The target is a cupin domain-containing protein from Azovibrio restrictus, possibly a single domain of it.

Target sequence: MTAIIHFSTAQAEASLDHPRPERLLSAHNPARLTRNFYTHASGALSAGEWCCEPGRWRIAFAAGKAEYFHVLEGRLSIADESGLAVHFRAGEGGVIPAGFTGVFTVHEAVRKHYVVFELGDAQ

Starting nanobody (VHH) binder, numbered sequentially like the target: QVQLQESGGGLVQAGGSLRLSCAASGSTSDIYMMGWYRQAPGKQRELVAVIFGGITLYADSVKGRFTISRDNAKNTVYLQMDSLRPEDTAVYYCNAKTSGRRFREYWGQGTQVTVSS

This is the structural model for those sequences.
């Protein structure tokens, strides 16, 4: 039977990655740790938690990808191509919309919850 | 500034256990990650375990045998090492990272762990 998943008590393997070097904008390449707790059977929706060291890198979301997030600790900002930045700290959330291109900056080490929605490539 | 002091190393027979401790002192309020690395003779330093925002990550070679934990009140990180193997023989280094106004990384002096067959 399908069960409710509680992020604080559920088990999930942590994974480690880093921004790709060609997108990196900070001297230190920040470590990013993810625990993904749920992926819908379609693959289109996933949810979990994410921690990231201070750093700065370019992001580009595909046309079918969007992300909701809620910051639990730390500070981050997301700037569009014009340089207009939106800032987030603990207790604040936002959406990175489909097709967004810009710069993701972690100012103080971040912990956040996320939900990613990603449709497959449309033809 | 942060100072790190490791303890708990020593000589142990294969299959045995050791518990390492690393106490952080100084300006510790901005520490967001602590961890353990090790370096065997003639090898590069490698990650053993880290703890970051309550998430723990282990090297594949130690998963299921080693456990990292942190006591935030004491600013101390522990590495419980069970089912030790001769291949675990190395100097173990504590690491801490801070995020204040800029990223900084601190290392302890290391503690020797020797596992005899």

Every structure and binding effect described here is a computational prediction, not a measurement.

With valine in place of both Phe52 and Leu57 in the binder's CDR2, predicted binding is worse than that of the parent sequence, here the starting design. Phe52 lies across the target's Leu33, Cys51, Cys52, Glu53 and Ala109, while Leu57 meets its Ala14 and Leu16. The variant has no reliable placement. Valine may be too short for these surfaces, though neither substitution is tested alone.

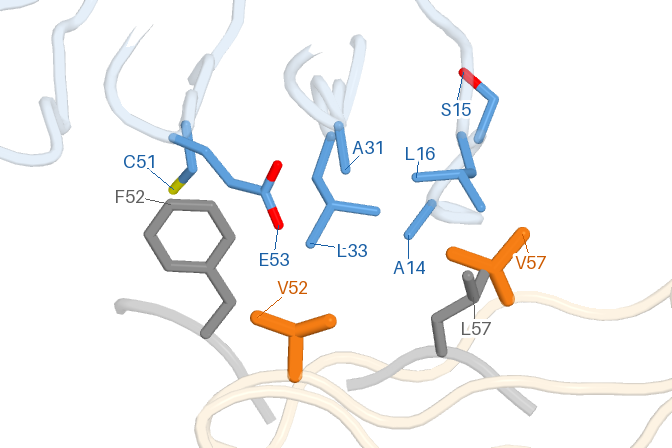
Valine in place of Phe52 and Leu57 near the target's Leu16, Leu33 and Cys51, with old side chains gray, new ones orange and target residues blue. Throughout, dashed lines are the polar contacts of just the one model drawn; only those that persist from model to model count as bonds in the text.

Given glutamine in place of Met33 in CDR1 and Phe103 in CDR3, the variant is expected to fall short of the parent sequence. The original side chains rest against the target's Glu53 and His28, respectively. Making both polar plausibly costs nonpolar contact, but the binding geometry is too uncertain to tell.

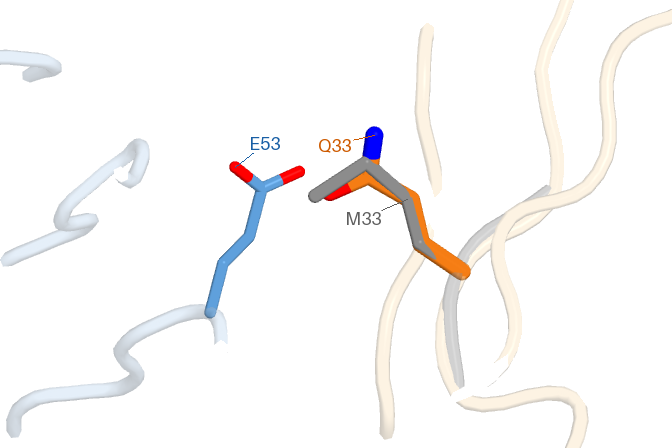
Glutamine in place of Met33 near the target's Glu53, laid onto the parent sequence's pose.

Methionine in place of Ile55 in CDR2 greatly improves predicted binding. Isoleucine touches the target's strand residues Leu33, Arg35, Glu49 and Cys51. Methionine keeps these and adds Thr34 and Trp50, although the binder's Leu57 loses the target's Ala14. A longer, unbranched side chain seems better able to settle along the strands. This variant becomes the parent sequence.

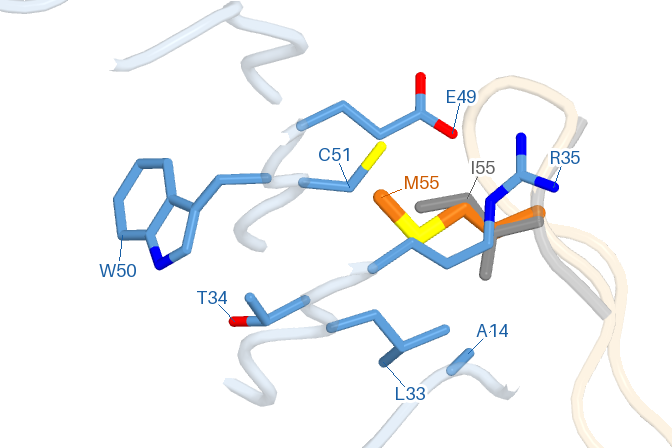
Methionine in place of Ile55, with the target's Leu33, Thr34, Arg35, Glu49, Trp50 and Cys51.

Tyrosine in place of the binder's Phe103 makes predicted binding essentially no different. Either ring rests against the target's His28, and the added hydroxyl finds no evident partner. Phe103 stays.

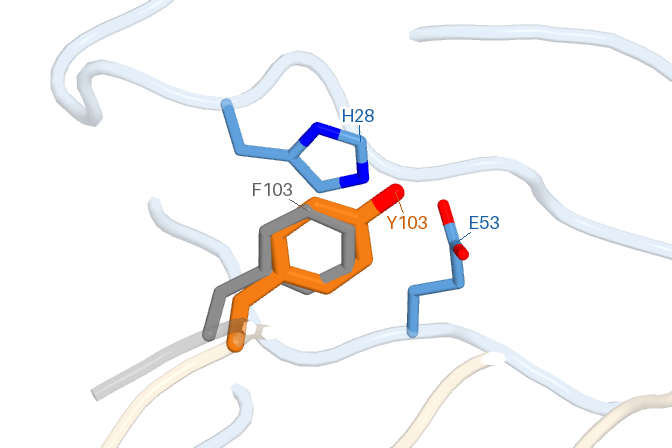
Tyrosine in place of Phe103, with the target's His28 and Glu53.

Alanine in place of Met55 in CDR2, together with histidine in place of Lys97 in CDR3, is predicted to weaken binding sharply. No dependable pose emerges. Alanine cannot span the target strands that methionine covers, and histidine, shorter and mostly neutral, is unlikely to preserve lysine's salt bridge to the target's Glu53. Either could explain the drop.

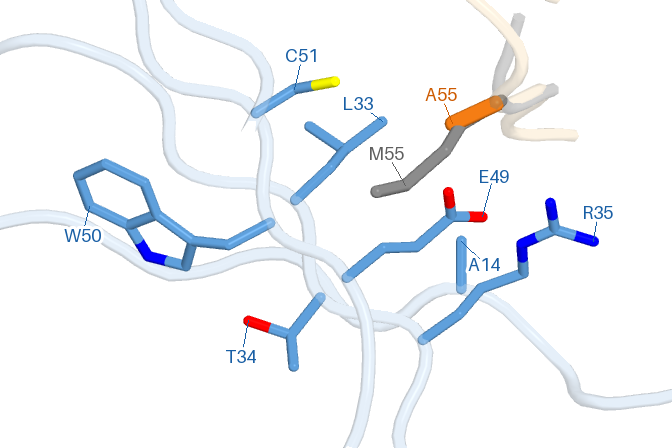
Alanine in place of Met55 near the target's Leu33, Trp50 and Cys51, laid onto the parent sequence's pose.

With serine in place of the binder's Phe52, modelled binding is far worse than that of the parent sequence. The model cannot settle on a complex. This lone substitution suggests that the target surface around Leu33, Cys51 and Cys52 needs more nonpolar cover than a small hydroxyl side chain gives.

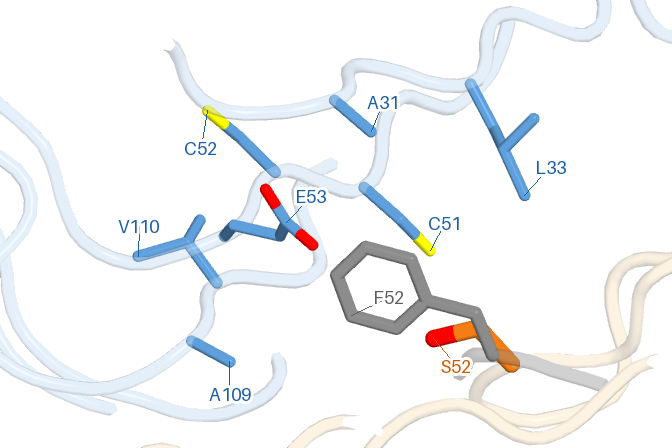
Serine in place of Phe52, with the target's Leu33, Cys51, Cys52, Glu53 and Ala109.

Given arginine in place of Tyr32 in CDR1 and tyrosine in place of Met55, the variant is expected to fall far short of the parent sequence. Tyr32 hydrogen-bonds to the target's Glu53 and lies against its Pro54 and Ala109. Arginine gives up that ring, while a rigid tyrosine may fit poorly where Met55 follows the strands. Without a trustworthy pose, both explanations remain tentative.

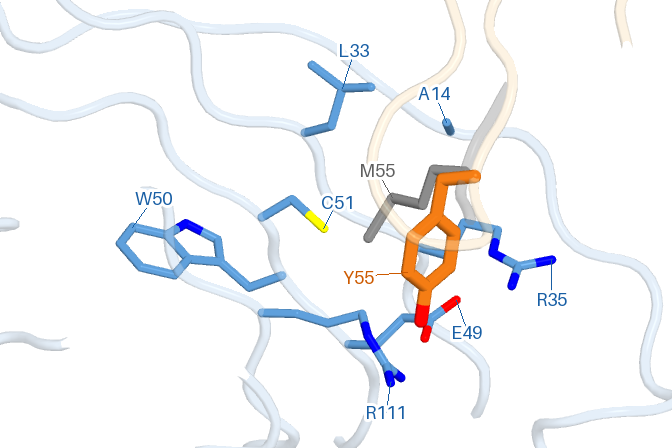
Tyrosine in place of Met55 near the target's Leu33, Arg35, Glu49 and Cys51, laid onto the parent sequence's pose.

Asparagine in place of both Phe52 and Phe103 in the binder is expected to impair binding severely. Small amides replace the rings that cover the target's Cys51 region and His28, and the variant's position is unresolved. This agrees with the serine result at 52, although the change at 103 may contribute.

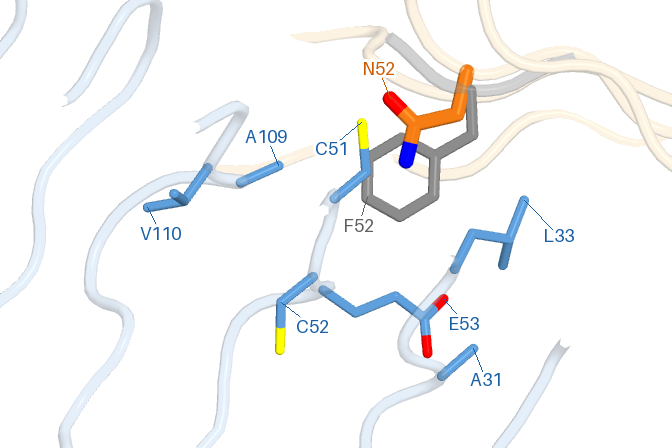
Asparagine in place of Phe52 near the target's Leu33, Cys51 and Glu53, laid onto the parent sequence's pose.

Methionine in place of the binder's Phe52 makes predicted binding much weaker. It still reaches the target's Leu33, Cys51 and Cys52, but loses Glu53 and Ala109. In this parent sequence, the slimmer side chain apparently leaves the loop end of the patch uncovered. Phe52 stays.

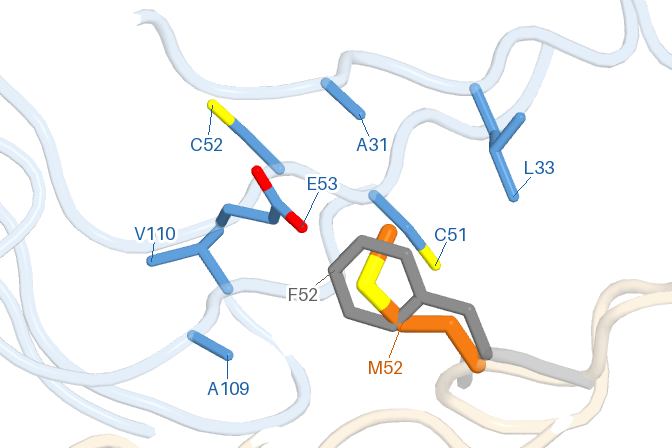
Methionine in place of Phe52, with the target's Leu33, Cys51, Cys52, Glu53 and Ala109.

In CDR2, asparagine in place of Gly53 is predicted to weaken binding. Glycine only grazes the target's Cys51 and Arg111. Asparagine leans on Arg111 but shows no hydrogen bond, so its amide may lose contact with water without compensation. The substitution is dropped.

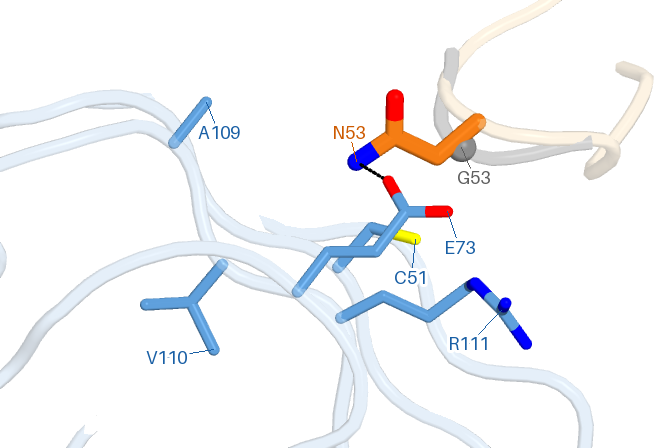
Asparagine in place of Gly53, with the target's Cys51, Glu73 and Arg111.

With isoleucine in place of Thr56 and methionine in place of Leu57 in CDR2, computed binding is worse than that of the parent sequence. Position 56 still just brushes the target's Ala14, and position 57 still meets its Leu16. These unchanged contacts do not explain the decline, and neither substitution is kept.

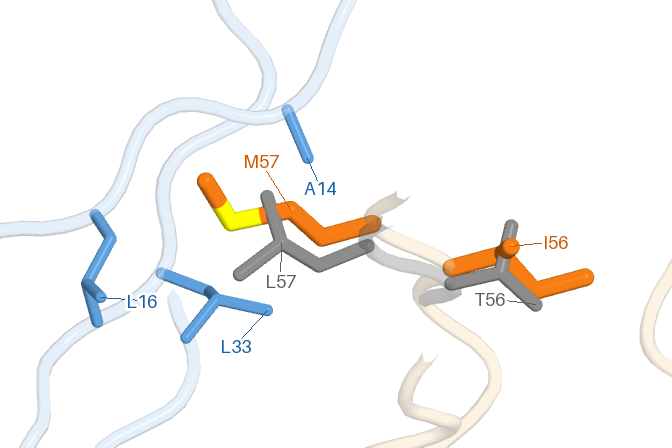
Isoleucine in place of Thr56 and methionine in place of Leu57, with the target's Ala14, Leu16 and Leu33.

Given tryptophan in place of the binder's Phe52, the variant is expected to roughly equal the parent sequence. The larger ring covers the same target residues. Elsewhere, the binder's Leu57 and Ser99 gain the target's Ala14 and Ala109, while its Met33 and Met55 lose the target's Glu53 and Trp50. These shifts may cancel, and Phe52 is retained.

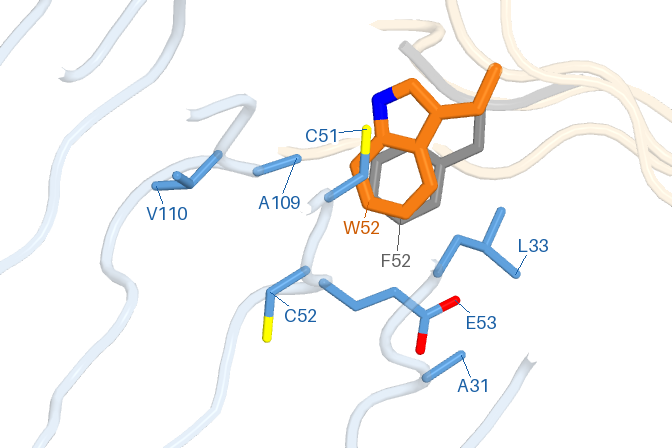
Tryptophan in place of Phe52, with the target's Leu33, Cys51, Cys52, Glu53 and Ala109.

Isoleucine in place of the binder's Phe52 heavily impairs modelled binding. The ring's broad contact gives way to no credible pose. Being hydrophobic is evidently not enough: a short, β-branched side chain may lack the reach to span the target from Leu33 to Glu53.

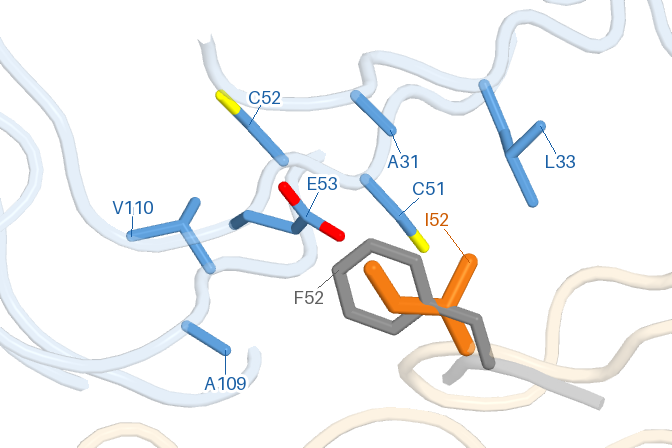
Isoleucine in place of Phe52, with the target's Leu33, Cys51, Glu53 and Ala109.

Arginine in place of Lys97 in CDR3 makes predicted binding stronger. The salt bridge to the target's Glu53 persists, and the binder's Leu57 picks up the target's Ser15. Arginine's flat guanidinium group may pair with the carboxylate more favorably than lysine's amine does. Arg97 joins the parent sequence.

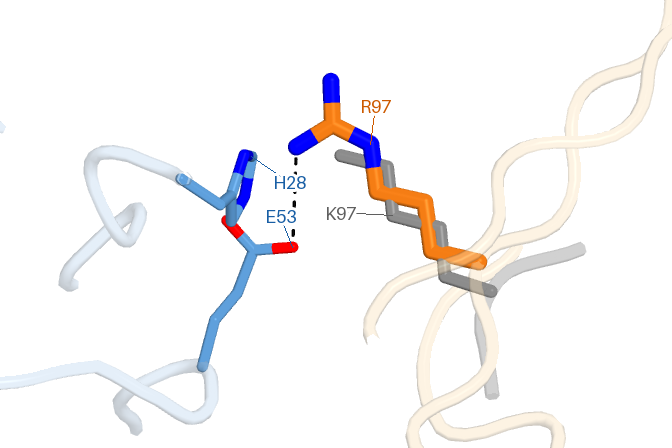
Arginine in place of Lys97, with the target's Glu53 and His28.

Leucine in place of Gly53 in CDR2, with aspartate in place of Ser99 in CDR3, is predicted to strengthen binding. Where glycine offered almost nothing, leucine nestles against the target's Glu73, Ala109, Val110 and Arg111, with a backbone hydrogen bond to Arg111. Asp99 keeps serine's contact with the target's Pro54 and adds a hydrogen bond to the backbone of its Ala109. The binder's Met55 trades the target's Thr34 for Ala14. Either substitution could supply the gain, and both are carried forward.

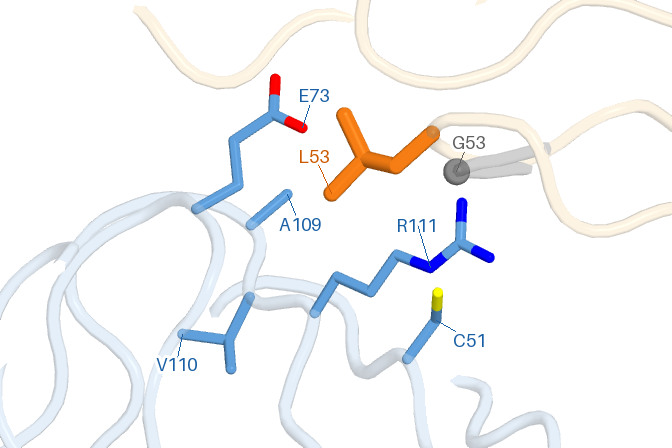
Leucine in place of Gly53, with the target's Glu73, Ala109, Val110 and Arg111.

With glycine in place of Asp30 in CDR1 and methionine in place of Phe52, predicted binding is better than that of the parent sequence. Position 30 has no stable target contact either way. Met52 gives up the target's Ala109, and Met55 its Ala14, so the contacts do not explain the gain. Unlike before, however, Met52 holds the target's Glu53, and the binder's Leu53 now covers Ala109, which may make methionine tolerable. Gly30 could also alter the loop's flexibility. Both substitutions enter the parent sequence.

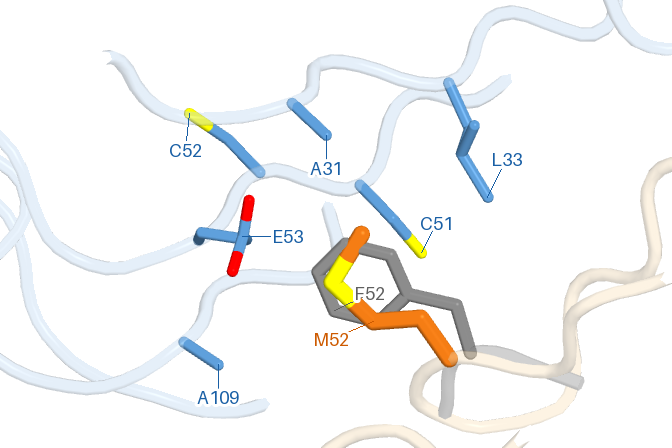
Methionine in place of Phe52, with the target's Leu33, Cys51, Cys52, Glu53 and Ala109.

Given valine in place of the binder's Tyr32 and glutamine in place of its Arg97, the variant is expected to fall far short of the parent sequence. Valine keeps tyrosine's neighbors but cannot hydrogen-bond to the target's Glu53, and glutamine only skims that residue, with no salt bridge. The binder's Met33 also loses it, and the binder's Asp60 approaches the like-charged Glu13 of the target. Stripping Glu53 of its polar partners is the likeliest cause.

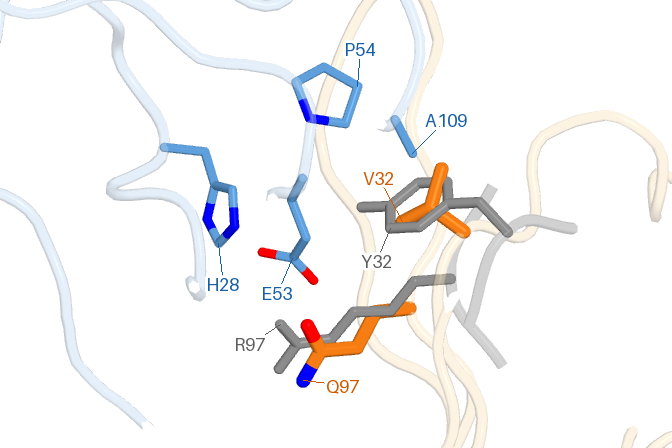
Valine in place of Tyr32 and glutamine in place of Arg97, with the target's Glu53, Pro54 and Ala109.

Phenylalanine in place of the binder's Met52, with isoleucine in place of its Leu53, greatly impairs computed binding. Phenylalanine regains the target's Ala109 and Met55 regains its Ala14, but isoleucine loses the target's Val110 and Leu57 loses its Leu33. Since Phe52 works beside Leu53 in an earlier parent sequence, isoleucine's branching near the backbone is a reasonable suspect, though it is not tested alone. Neither substitution is kept.

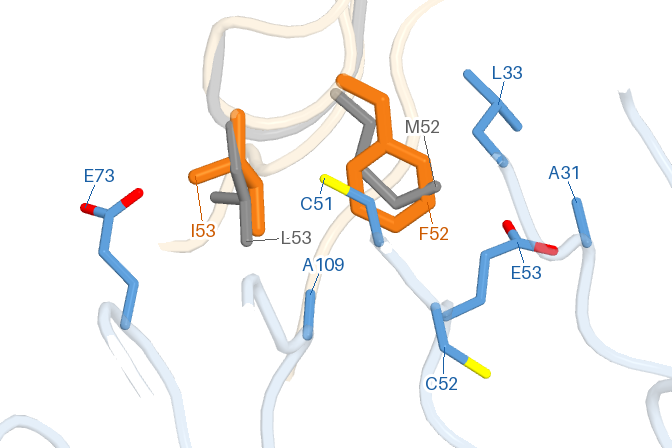
Phenylalanine in place of Met52 and isoleucine in place of Leu53, with the target's Leu33, Cys51, Glu73 and Ala109.

The best design overall carries Gly30, Met52, Leu53, Met55, Arg97 and Asp99. It has a confidently modelled interface and is predicted to bind far better than the starting design.

Final sequence: QVQLQESGGGLVQAGGSLRLSCAASGSTSGIYMMGWYRQAPGKQRELVAVIMLGMTLYADSVKGRFTISRDNAKNTVYLQMDSLRPEDTAVYYCNARTDGRRFREYWGQGTQVTVSS

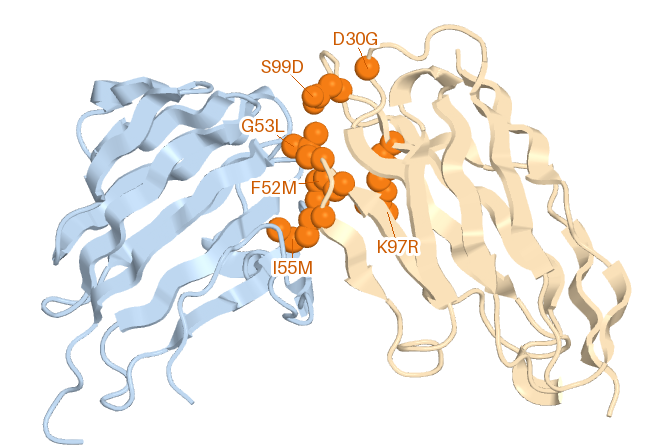
The final complex, with the target pale blue, the binder pale orange and side chains that differ from the start as orange spheres.

The predictions favor a binder that covers the target's strands with nonpolar CDR2 side chains. Long, flexible methionine at 55 suits the surface formed by the target's Leu33, Arg35, Glu49, Trp50 and Cys51, and gives the largest isolated gain. Position 52 needs enough reach to extend from the target's Leu33 to its Glu53: phenylalanine or tryptophan serves, while methionine succeeds only in the later background containing Leu53 and Gly30. Leucine at 53 covers the target's Glu73 and Ala109 to Arg111, and leucine at 57 covers its Ala14 to Leu16 and Leu33.

They also favor polar partners for the target's Glu53, namely a hydrogen bond from Tyr32 and a salt bridge from position 97, preferably arginine, with the binder's Met33 alongside. At the edges, either phenylalanine or tyrosine at 103 suits the target's His28, the binder's Asp99 rests on the target's Pro54, and framework Lys63 forms a salt bridge with the target's Glu13. The changes to avoid are small, polar or β-branched side chains at 52, asparagine at 53, and combinations that remove the reach of Met55 or leave the target's Glu53 without its partners.